# Editing a nanobody against a gammaproteobacterial integrase

The target was an integrase from Gammaproteobacteria, possibly a single domain of it.

Target sequence: MEQWVRERVDTYLRHGGKTSRRAMVKRLIAILLDIRQYEPGVRQPPQIGRAHIHRYWARQSQLADRTRQDHWYALCLLWALLERPGEPPKPPLV

Starting nanobody, numbered sequentially rather than by an antibody scheme: QVQLQESGGGLVQPGGSLRLSCTASESYFMILYMGWYRQISGKERELVARIGLVTGRTDYSDSVKGRFTITRDNTKNTVYLQMNSLKRGDTAVYYCNAYVVARFSTEEIWGQGTQVTVSS

Here is the predicted structure of the unmutated complex.
């Protein structure tokens, strides 16, 4: 998980250099580790599908709106790294 | 909110060169793509060049490949379009475009447009 992300975000971090970009990468790694822990078929990020993200949101139902937004931003980074069209599943409304 | 500031453009002879730039305001937003579309008079807006700000992947329309180059400076959310070997058919209004992550949505943002005229 972490290695896969770090190999692919070097250009993003190098050109950005900002604290918020580093924090977003760290948040994405934490999300990916959570998904791997709870999803038996997930070993690497390309194996993550929309159903895995929906179940991730169910495990995170207690998060405040601002925090859920930050997690969704990290998932948008994941979608960009995977070169997937569209956007990741949004959290359910609270 | 993300705003786009465009610069460059103008009048040039065939075979000449121009460089466009487009800067998105800094924010904690993520910008997924930046690039240019153009609108030739009487036609629909068409992609010219686009660059991914996460991966660096570039896309060009076939009509500009080998002549136009898009580059980025992610430290300032700025992209540049180097336009070489310009032709009369490149005359159009060029619109900077960005695809951004907003509150629980992705949004497409457009600049005001920059006229490029290729004429002798």
């Amino acid at each position: 998980m972490e290695q896969w992300v770090r190999e692919r975000v070097d250009t993003y971090l190098r050109h950005g250099g900002k604290t918020s970009r580093r924090a977003m990468v760290k948040r994405l790694i934490a999300i990916l580790l959570d998904i791997r822990q709870y999803e038996p078929g997930v070993r690497q990020p390309p194996q993550i599908g929309r159903a895995h993200i929906h179940r991730y949101w169910a495990r995170q139902s207690q998060l405040a709106d601002r925090t859920r937004q930050d997690h969704w931003y990290a998932l948008c980074l994941l979608w960009a790294l995977l070169e997937r069209p569209g956007e990741p599943p949004k959290p359910p409304l609270v | 909110q993300v705003q786009l500031q465009e610069s460059g453009g103008g009048l040039v002879q065939p075979g000449g060169s121009l460089r466009l730039s487009c800067t998105a305001s800094e924010s904690y937003f993520m910008i997924l793509y930046m690039g240019w579309y153009r609108q030739i008079s009487g036609k629909e807006r068409e992609l010219v060049a686009r660059i991914g700000l996460v991966t660096g992947r570039t896309d060009y329309s076939d009509s500009v490949k080998g002549r136009f180059t898009i580059t980025r400076d992610n430290t300032k959310n700025t992209v540049y379009l180097q336009m070489n070997s310009l032709k009369r058919g490149d005359t159009a209004v060029y619109y900077c475009n960005a695809y951004v992550v907003a509150r629980f949505s992705t949004e497409e943002i457009w600049g005001q447009g920059t006229q490029v005229t290729v004429s002798s």

Every structure and binding effect described here was computed, not measured.

## Val101Tyr

Against the target, Val101Tyr made for a worse predicted binder than the starting design. In the binder's CDR3, Val101 had rested against target Trp72, Tyr73 and Cys76. The variant could not be placed reliably on the target, suggesting that this helical patch had too little room for tyrosine.

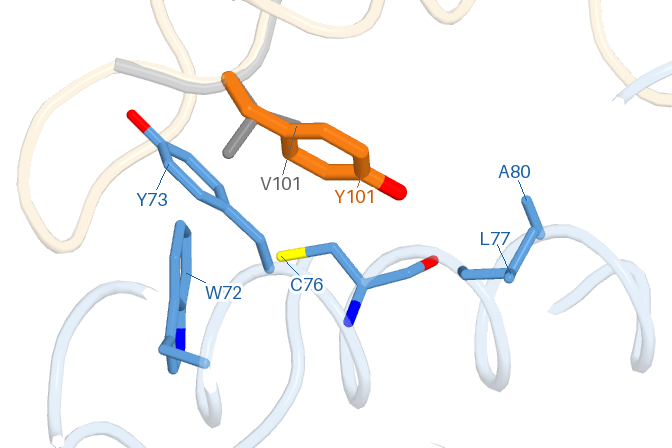
Val101Tyr near target Trp72, Tyr73 and Cys76, with the old side chain gray, the new one orange and target residues blue. Throughout, dashed lines are the polar contacts of just the one model drawn; the text goes by what most predictions agree on, which may be fewer bonds.

## Arg57Pro + Ala102Ile + Phe104Arg

This variant looked like a step backward in predicted binding. Binder Arg57, in CDR2, had formed a salt bridge with target Glu83. In CDR3, Ala102 had only grazed the target, while Phe104 had lain against target Arg68, Gln69, Trp72 and Pro91. No dependable complex emerged, and losing either the salt bridge or the ring could have contributed.

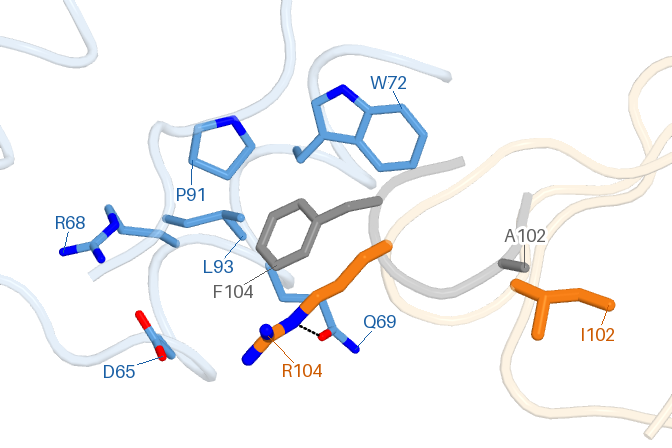
Phe104Arg and Ala102Ile, with target Arg68, Gln69, Trp72 and Pro91.

## Phe29Trp + Arg57Tyr + Ser105Ala

Once these edits were in the sequence, predicted affinity was lower. Binder Phe29, in CDR1, had brushed target Tyr73, and binder Ser105 had brushed target Trp72 and Glu87. Tyrosine could not reproduce the salt bridge to target Glu83, but the variant's placement was uncertain and no single edit could be blamed.

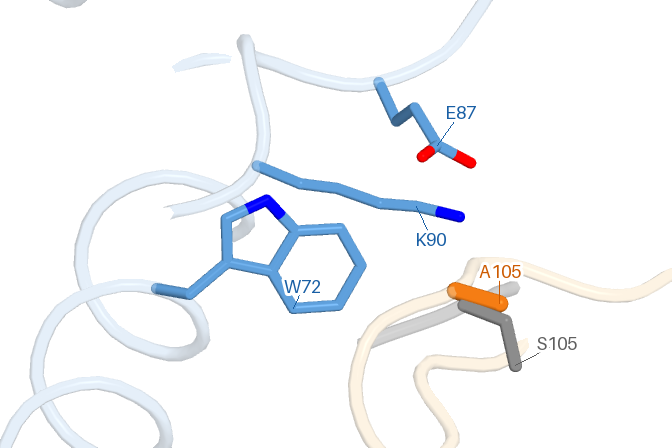
Ser105Ala, with target Trp72, Glu87 and Lys90.

## Arg103Asp

In the model, Arg103Asp rendered the binder less sticky toward the target. This CDR3 arginine had formed a salt bridge with target Asp65 and leaned on target Gln69. No clear binding mode remained, plausibly because two negative charges replaced an attractive pair.

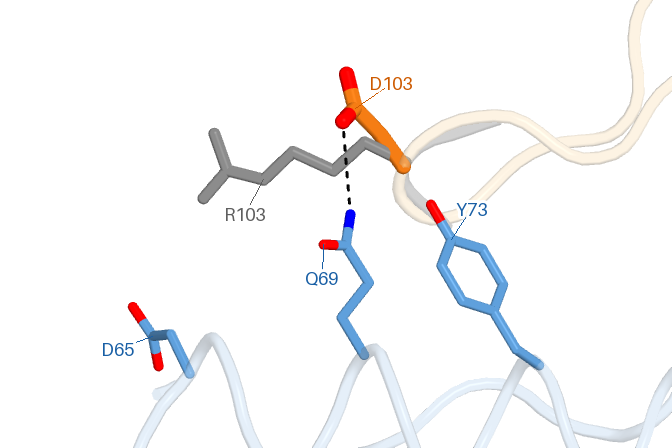
Arg103Asp, with target Asp65, Gln69 and Tyr73.

## Tyr28Asn

The call for Tyr28Asn was that predicted binding stayed flat. Neither residue at this CDR1 position held a lasting contact with the target, which probably explained the tolerance. The starting design remained the current lead.

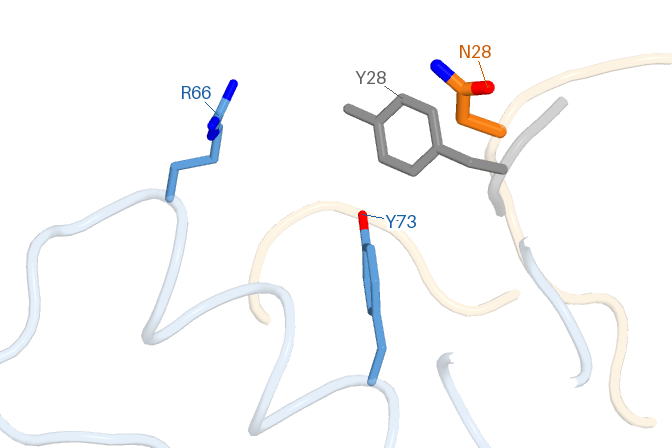
Tyr28Asn, with target Arg66 and Tyr73.

## Met30Val

In a word, the prediction for Met30Val was worse. Met30, in the binder's CDR1, had nestled against target Cys76 and Leu77. The variant had no trustworthy placement, and the shorter, branched valine may have been unable to reach that hydrophobic surface.

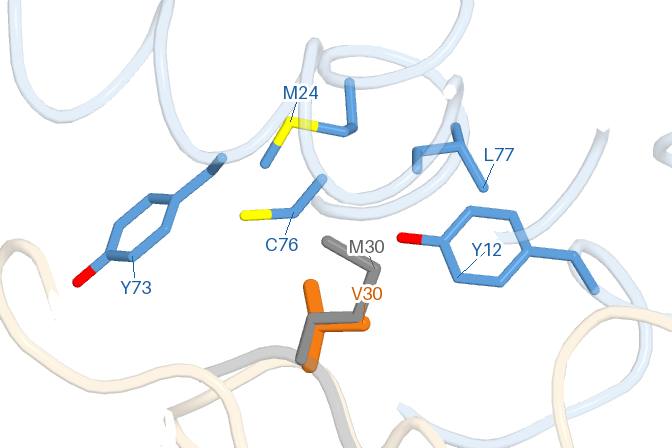
Met30Val, with target Tyr73, Cys76 and Leu77.

## Val54Ser

Val54Ser made for a poorer binder in the prediction. Val54, in the binder's CDR2, had sat among target Tyr12, Leu77, Ala80 and Leu81. A small polar serine would probably cover this greasy patch badly, although the variant's own contacts could not be established.

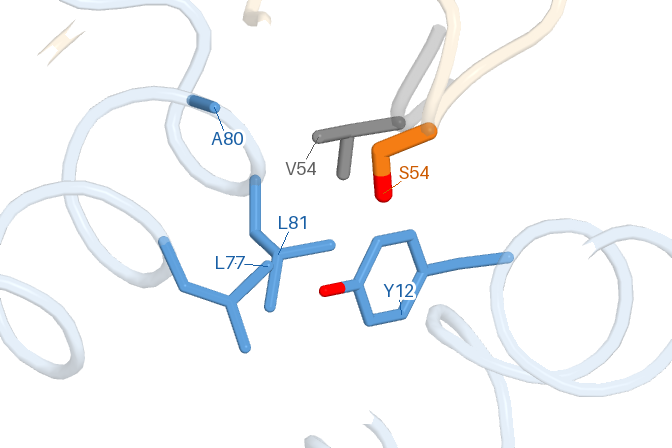
Val54Ser laid onto the earlier design's pose, with target Tyr12, Leu77, Ala80 and Leu81.

## Ala102Trp

The Ala102Trp variant looked like a setback for computed binding. Binder Ala102 had only skimmed target Trp72 and Tyr73, and the variant gave no reliable complex. The contacts did not explain the loss, though the bulky indole may have disturbed the shape of CDR3.

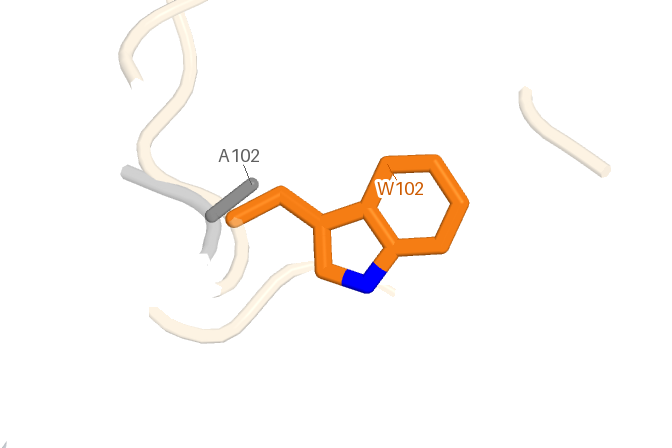
Ala102Trp, with no target residue close enough to be drawn.

## Tyr28Phe + Phe104Arg + Ser105Gly

With these edits in place, expected affinity fell. Of the binder residues replaced, only Phe104 had engaged the target substantially, and the new arrangement was unresolved. Arginine near target Arg68 might have been repelled, and glycine might have loosened CDR3, but neither effect was isolated.

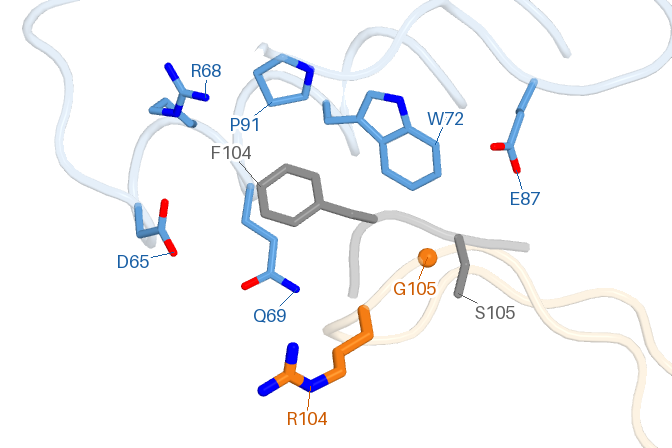
Phe104Arg and Ser105Gly laid onto the earlier design's pose, with target Arg68, Trp72, Glu87 and Pro91.

## Gly56Asp + Phe104Met + Thr106Val

As modelled, these edits left the binder about as sticky as before. In CDR2, Asp56 met target Thr11, where glycine had made no lasting contact. Binder Met104 kept target Gln69, Pro91 and the backbone hydrogen bond to Lys90, but lost target Arg68 and Trp72.

Binder Val106 gave up threonine's side-chain hydrogen bond to target Glu87, kept the backbone one, and settled against target Trp72 and Glu87. Binder Arg103 gained backbone hydrogen bonds to target Gln69 and Tyr73. Gains and losses apparently balanced, and the variant was not carried forward.

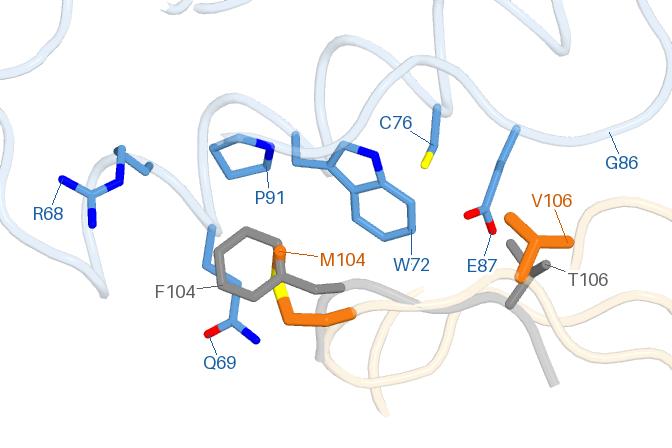
Phe104Met and Thr106Val, with target Gln69, Trp72, Glu87 and Pro91.

## Ser105Leu

For Ser105Leu, the computed call was that binding went down. This CDR3 serine had made only glancing contact with target Trp72 and Glu87, and the leucine variant could not be positioned with confidence. The contacts offered no clear explanation.

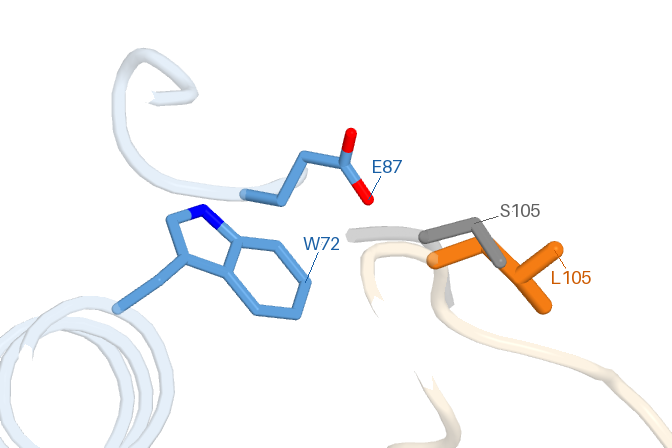
Ser105Leu, with target Trp72 and Glu87.

## Arg57Gly + Ala102Tyr + Ser105Asn

Summed up in a word, this variant's predicted binding was worse. It removed the arginine that paired with target Glu83 and enlarged two CDR3 residues at the fringe of the interface. No convincing complex formed, and the effects could not be separated.

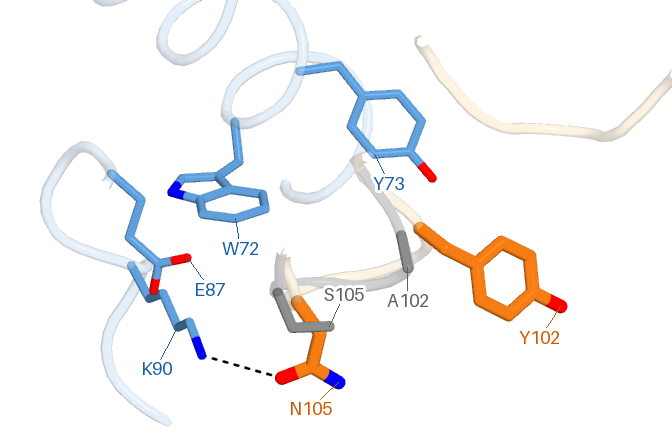
Ser105Asn and Ala102Tyr, with target Trp72, Tyr73, Glu87 and Lys90.

## Val54Trp + Thr55Trp + Val101Phe

Against the target, these edits made for a weaker modelled binder. Both binder valines had fitted against target helices, while binder Thr55 had lightly touched target Ala80 and Glu83. The bound geometry became uncertain, possibly because aromatic rings crowded sites suited to compact side chains.

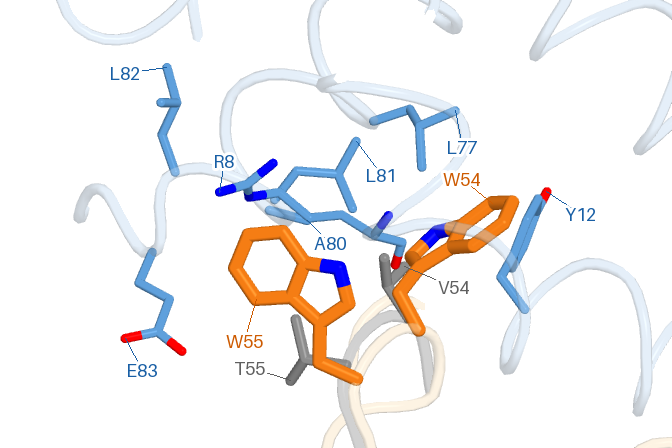
Val54Trp and Thr55Trp laid onto the earlier design's pose, with target Tyr12, Leu77, Ala80, Leu81 and Glu83.

## Val54Phe + Ala102Trp + Phe104Glu

This variant looked like a step backward in the calculations, and its contacts could not be assigned. Ala102Trp had already been unfavorable alone. The other edits put bulk at the target's Leu77 patch and a charge where a ring had met target Trp72 and Pro91, either of which may have added to the loss.

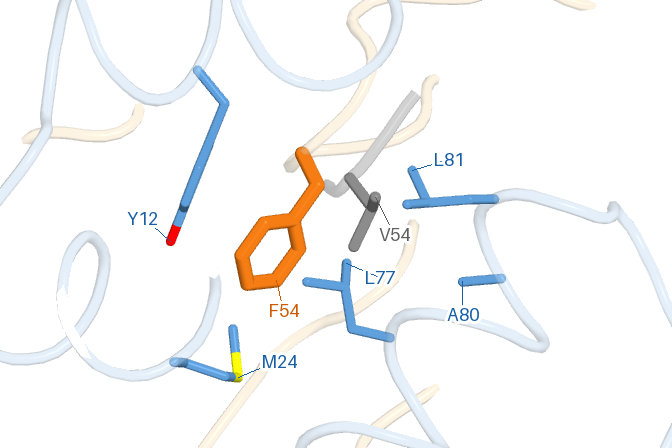
Val54Phe, with target Tyr12, Leu77, Ala80 and Leu81.

## Arg57Ser + Phe104Met + Thr106Val

Once these edits were in the sequence, predicted affinity was higher, and the variant became the current lead. Binder Ser57 replaced the salt bridge to target Glu83 with a hydrogen bond. The binder's flexible Met104 lay along target Gln69, Trp72, Tyr73 and Pro91, with backbone hydrogen bonds to target Tyr73 and Lys90. Binder Val106 retained the backbone bond to target Glu87, while binder Val101 lost touch with target Trp72.

The same CDR3 pair had been neutral alongside Gly56Asp, so the outcome seemed to depend on the accompanying CDR2 edit.

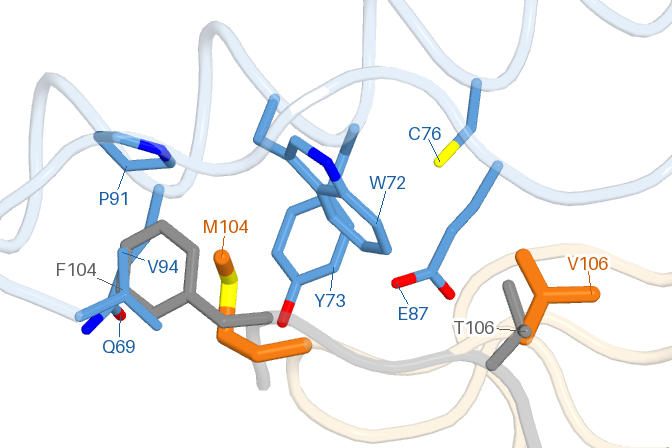
Phe104Met and Thr106Val, with target Gln69, Trp72, Tyr73, Glu87 and Pro91.

## Gly52Asn

In the model, Gly52Asn rendered the binder stickier, making this variant the current lead. Glycine at this CDR2 position had held no steady contact, whereas asparagine hydrogen-bonded to the backbone of target Ala80, plausibly anchoring the loop.

Elsewhere, binder Met30 reached target Tyr73, binder Thr55 reached target Leu81, and binder Arg103 gained a backbone hydrogen bond to target Gln69. Binder Arg72 lost a hydrogen bond to target Thr11, and binder Met104 lost its hold on target Tyr73.

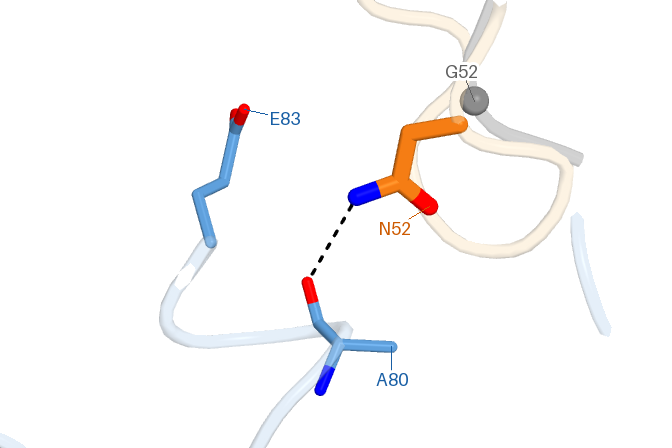
Gly52Asn, with target Ala80 and Glu83.

## Tyr28Phe + Phe29Leu + Ser57Arg

The call for these edits was that predicted binding went up, and all were carried into the current lead. Binder Phe28 still had no lasting contact, but binder Leu29 settled against target Tyr73, which phenylalanine had not steadily engaged. The restored binder Arg57 only grazed target Glu83, giving up serine's hydrogen bond.

Binder Met104 regained its contact and backbone bond with target Tyr73, while binder Arg103 lost backbone bonds to target Gln69 and Tyr73. A better fit around that tyrosine was a plausible cause, but no edit was tested alone.

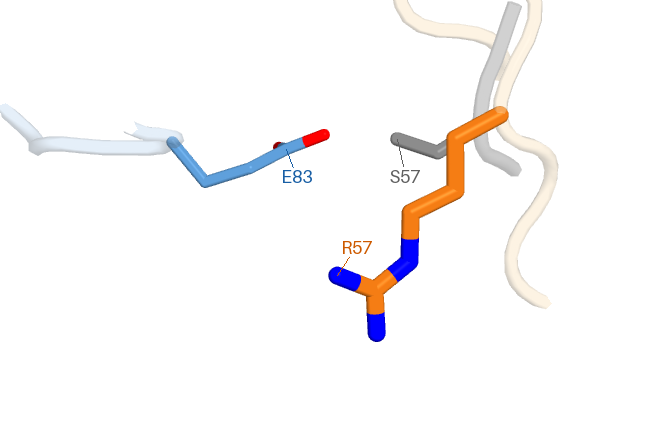
Ser57Arg, with target Glu83.

## Asn52Leu + Leu53Asn + Val106His

In a word, the prediction was worse, and the current lead stood. Binder Leu52 touched target Glu83 but could not make asparagine's hydrogen bonds to that residue and the target Ala80 backbone. Binder position 53 only brushed target Thr11 either way, and binder Thr55 lost target Leu81.

Binder His106 kept the contacts with target Glu87, reached target Cys76 and hydrogen-bonded to the target Gly86 backbone. The CDR2 losses may have outweighed these additions.

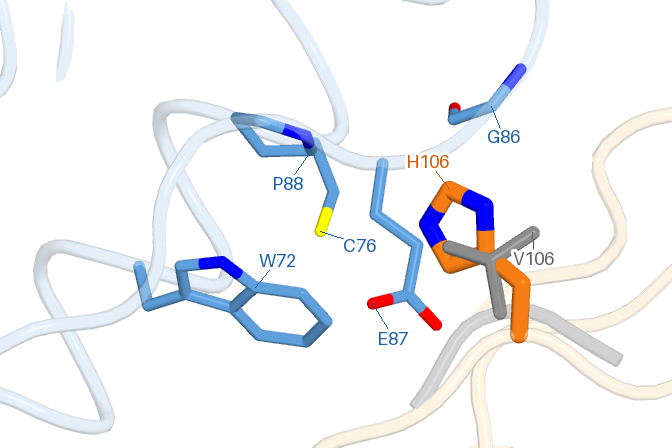
Val106His, with target Cys76, Gly86 and Glu87.

## The resulting design

The best design carried Tyr28Phe + Phe29Leu + Gly52Asn + Phe104Met + Thr106Val, with position 57 back at arginine. Its predicted binding was far better than the starting design's, although confidence in the modelled interface was only moderate.

Final sequence: QVQLQESGGGLVQPGGSLRLSCTASESFLMILYMGWYRQISGKERELVARINLVTGRTDYSDSVKGRFTITRDNTKNTVYLQMNSLKRGDTAVYYCNAYVVARMSVEEIWGQGTQVTVSS

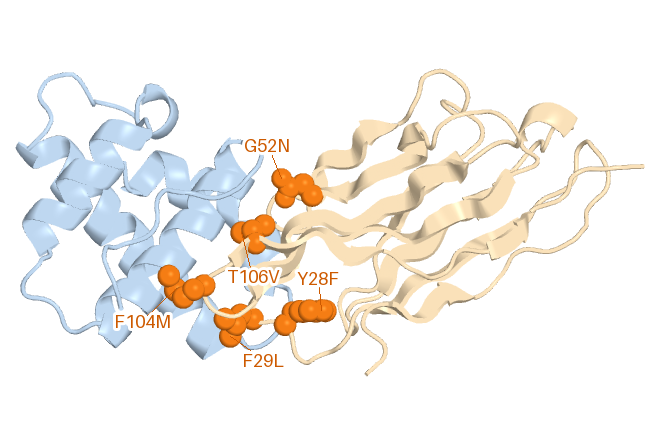
The whole final complex, with the target pale blue, the binder pale orange and side chains that differ from the start as orange spheres.

## What this target wants from a binder

The predictions favored aliphatic side chains against the target's helices: binder Leu29 on target Tyr73, binder Met30 on target Leu77, binder Val54 among target Leu77, Ala80 and Leu81, and binder Val101 on target Tyr73 and Cys76. Binder position 104 suited a hydrophobic methionine or phenylalanine beside target Trp72 and Pro91.

Among polar contacts, they favored binder Asn52 bonding to target Ala80 and Glu83, and backbone bonds from binder positions 104 and 106 to target Lys90 and Glu87. In the final model, binder Tyr33 also bonded to target Glu83, and framework Arg72 and Asn74 engaged target His15. A salt bridge from binder position 57 appeared dispensable.

On the binder, single edits argued against valine at 30, serine at 54, tyrosine at 101, tryptophan at 102, aspartate at 103 and leucine at 105. Less directly, from combined edits, the predictions also disfavored leucine at 52, aromatic rings at 54 and either charge at 104.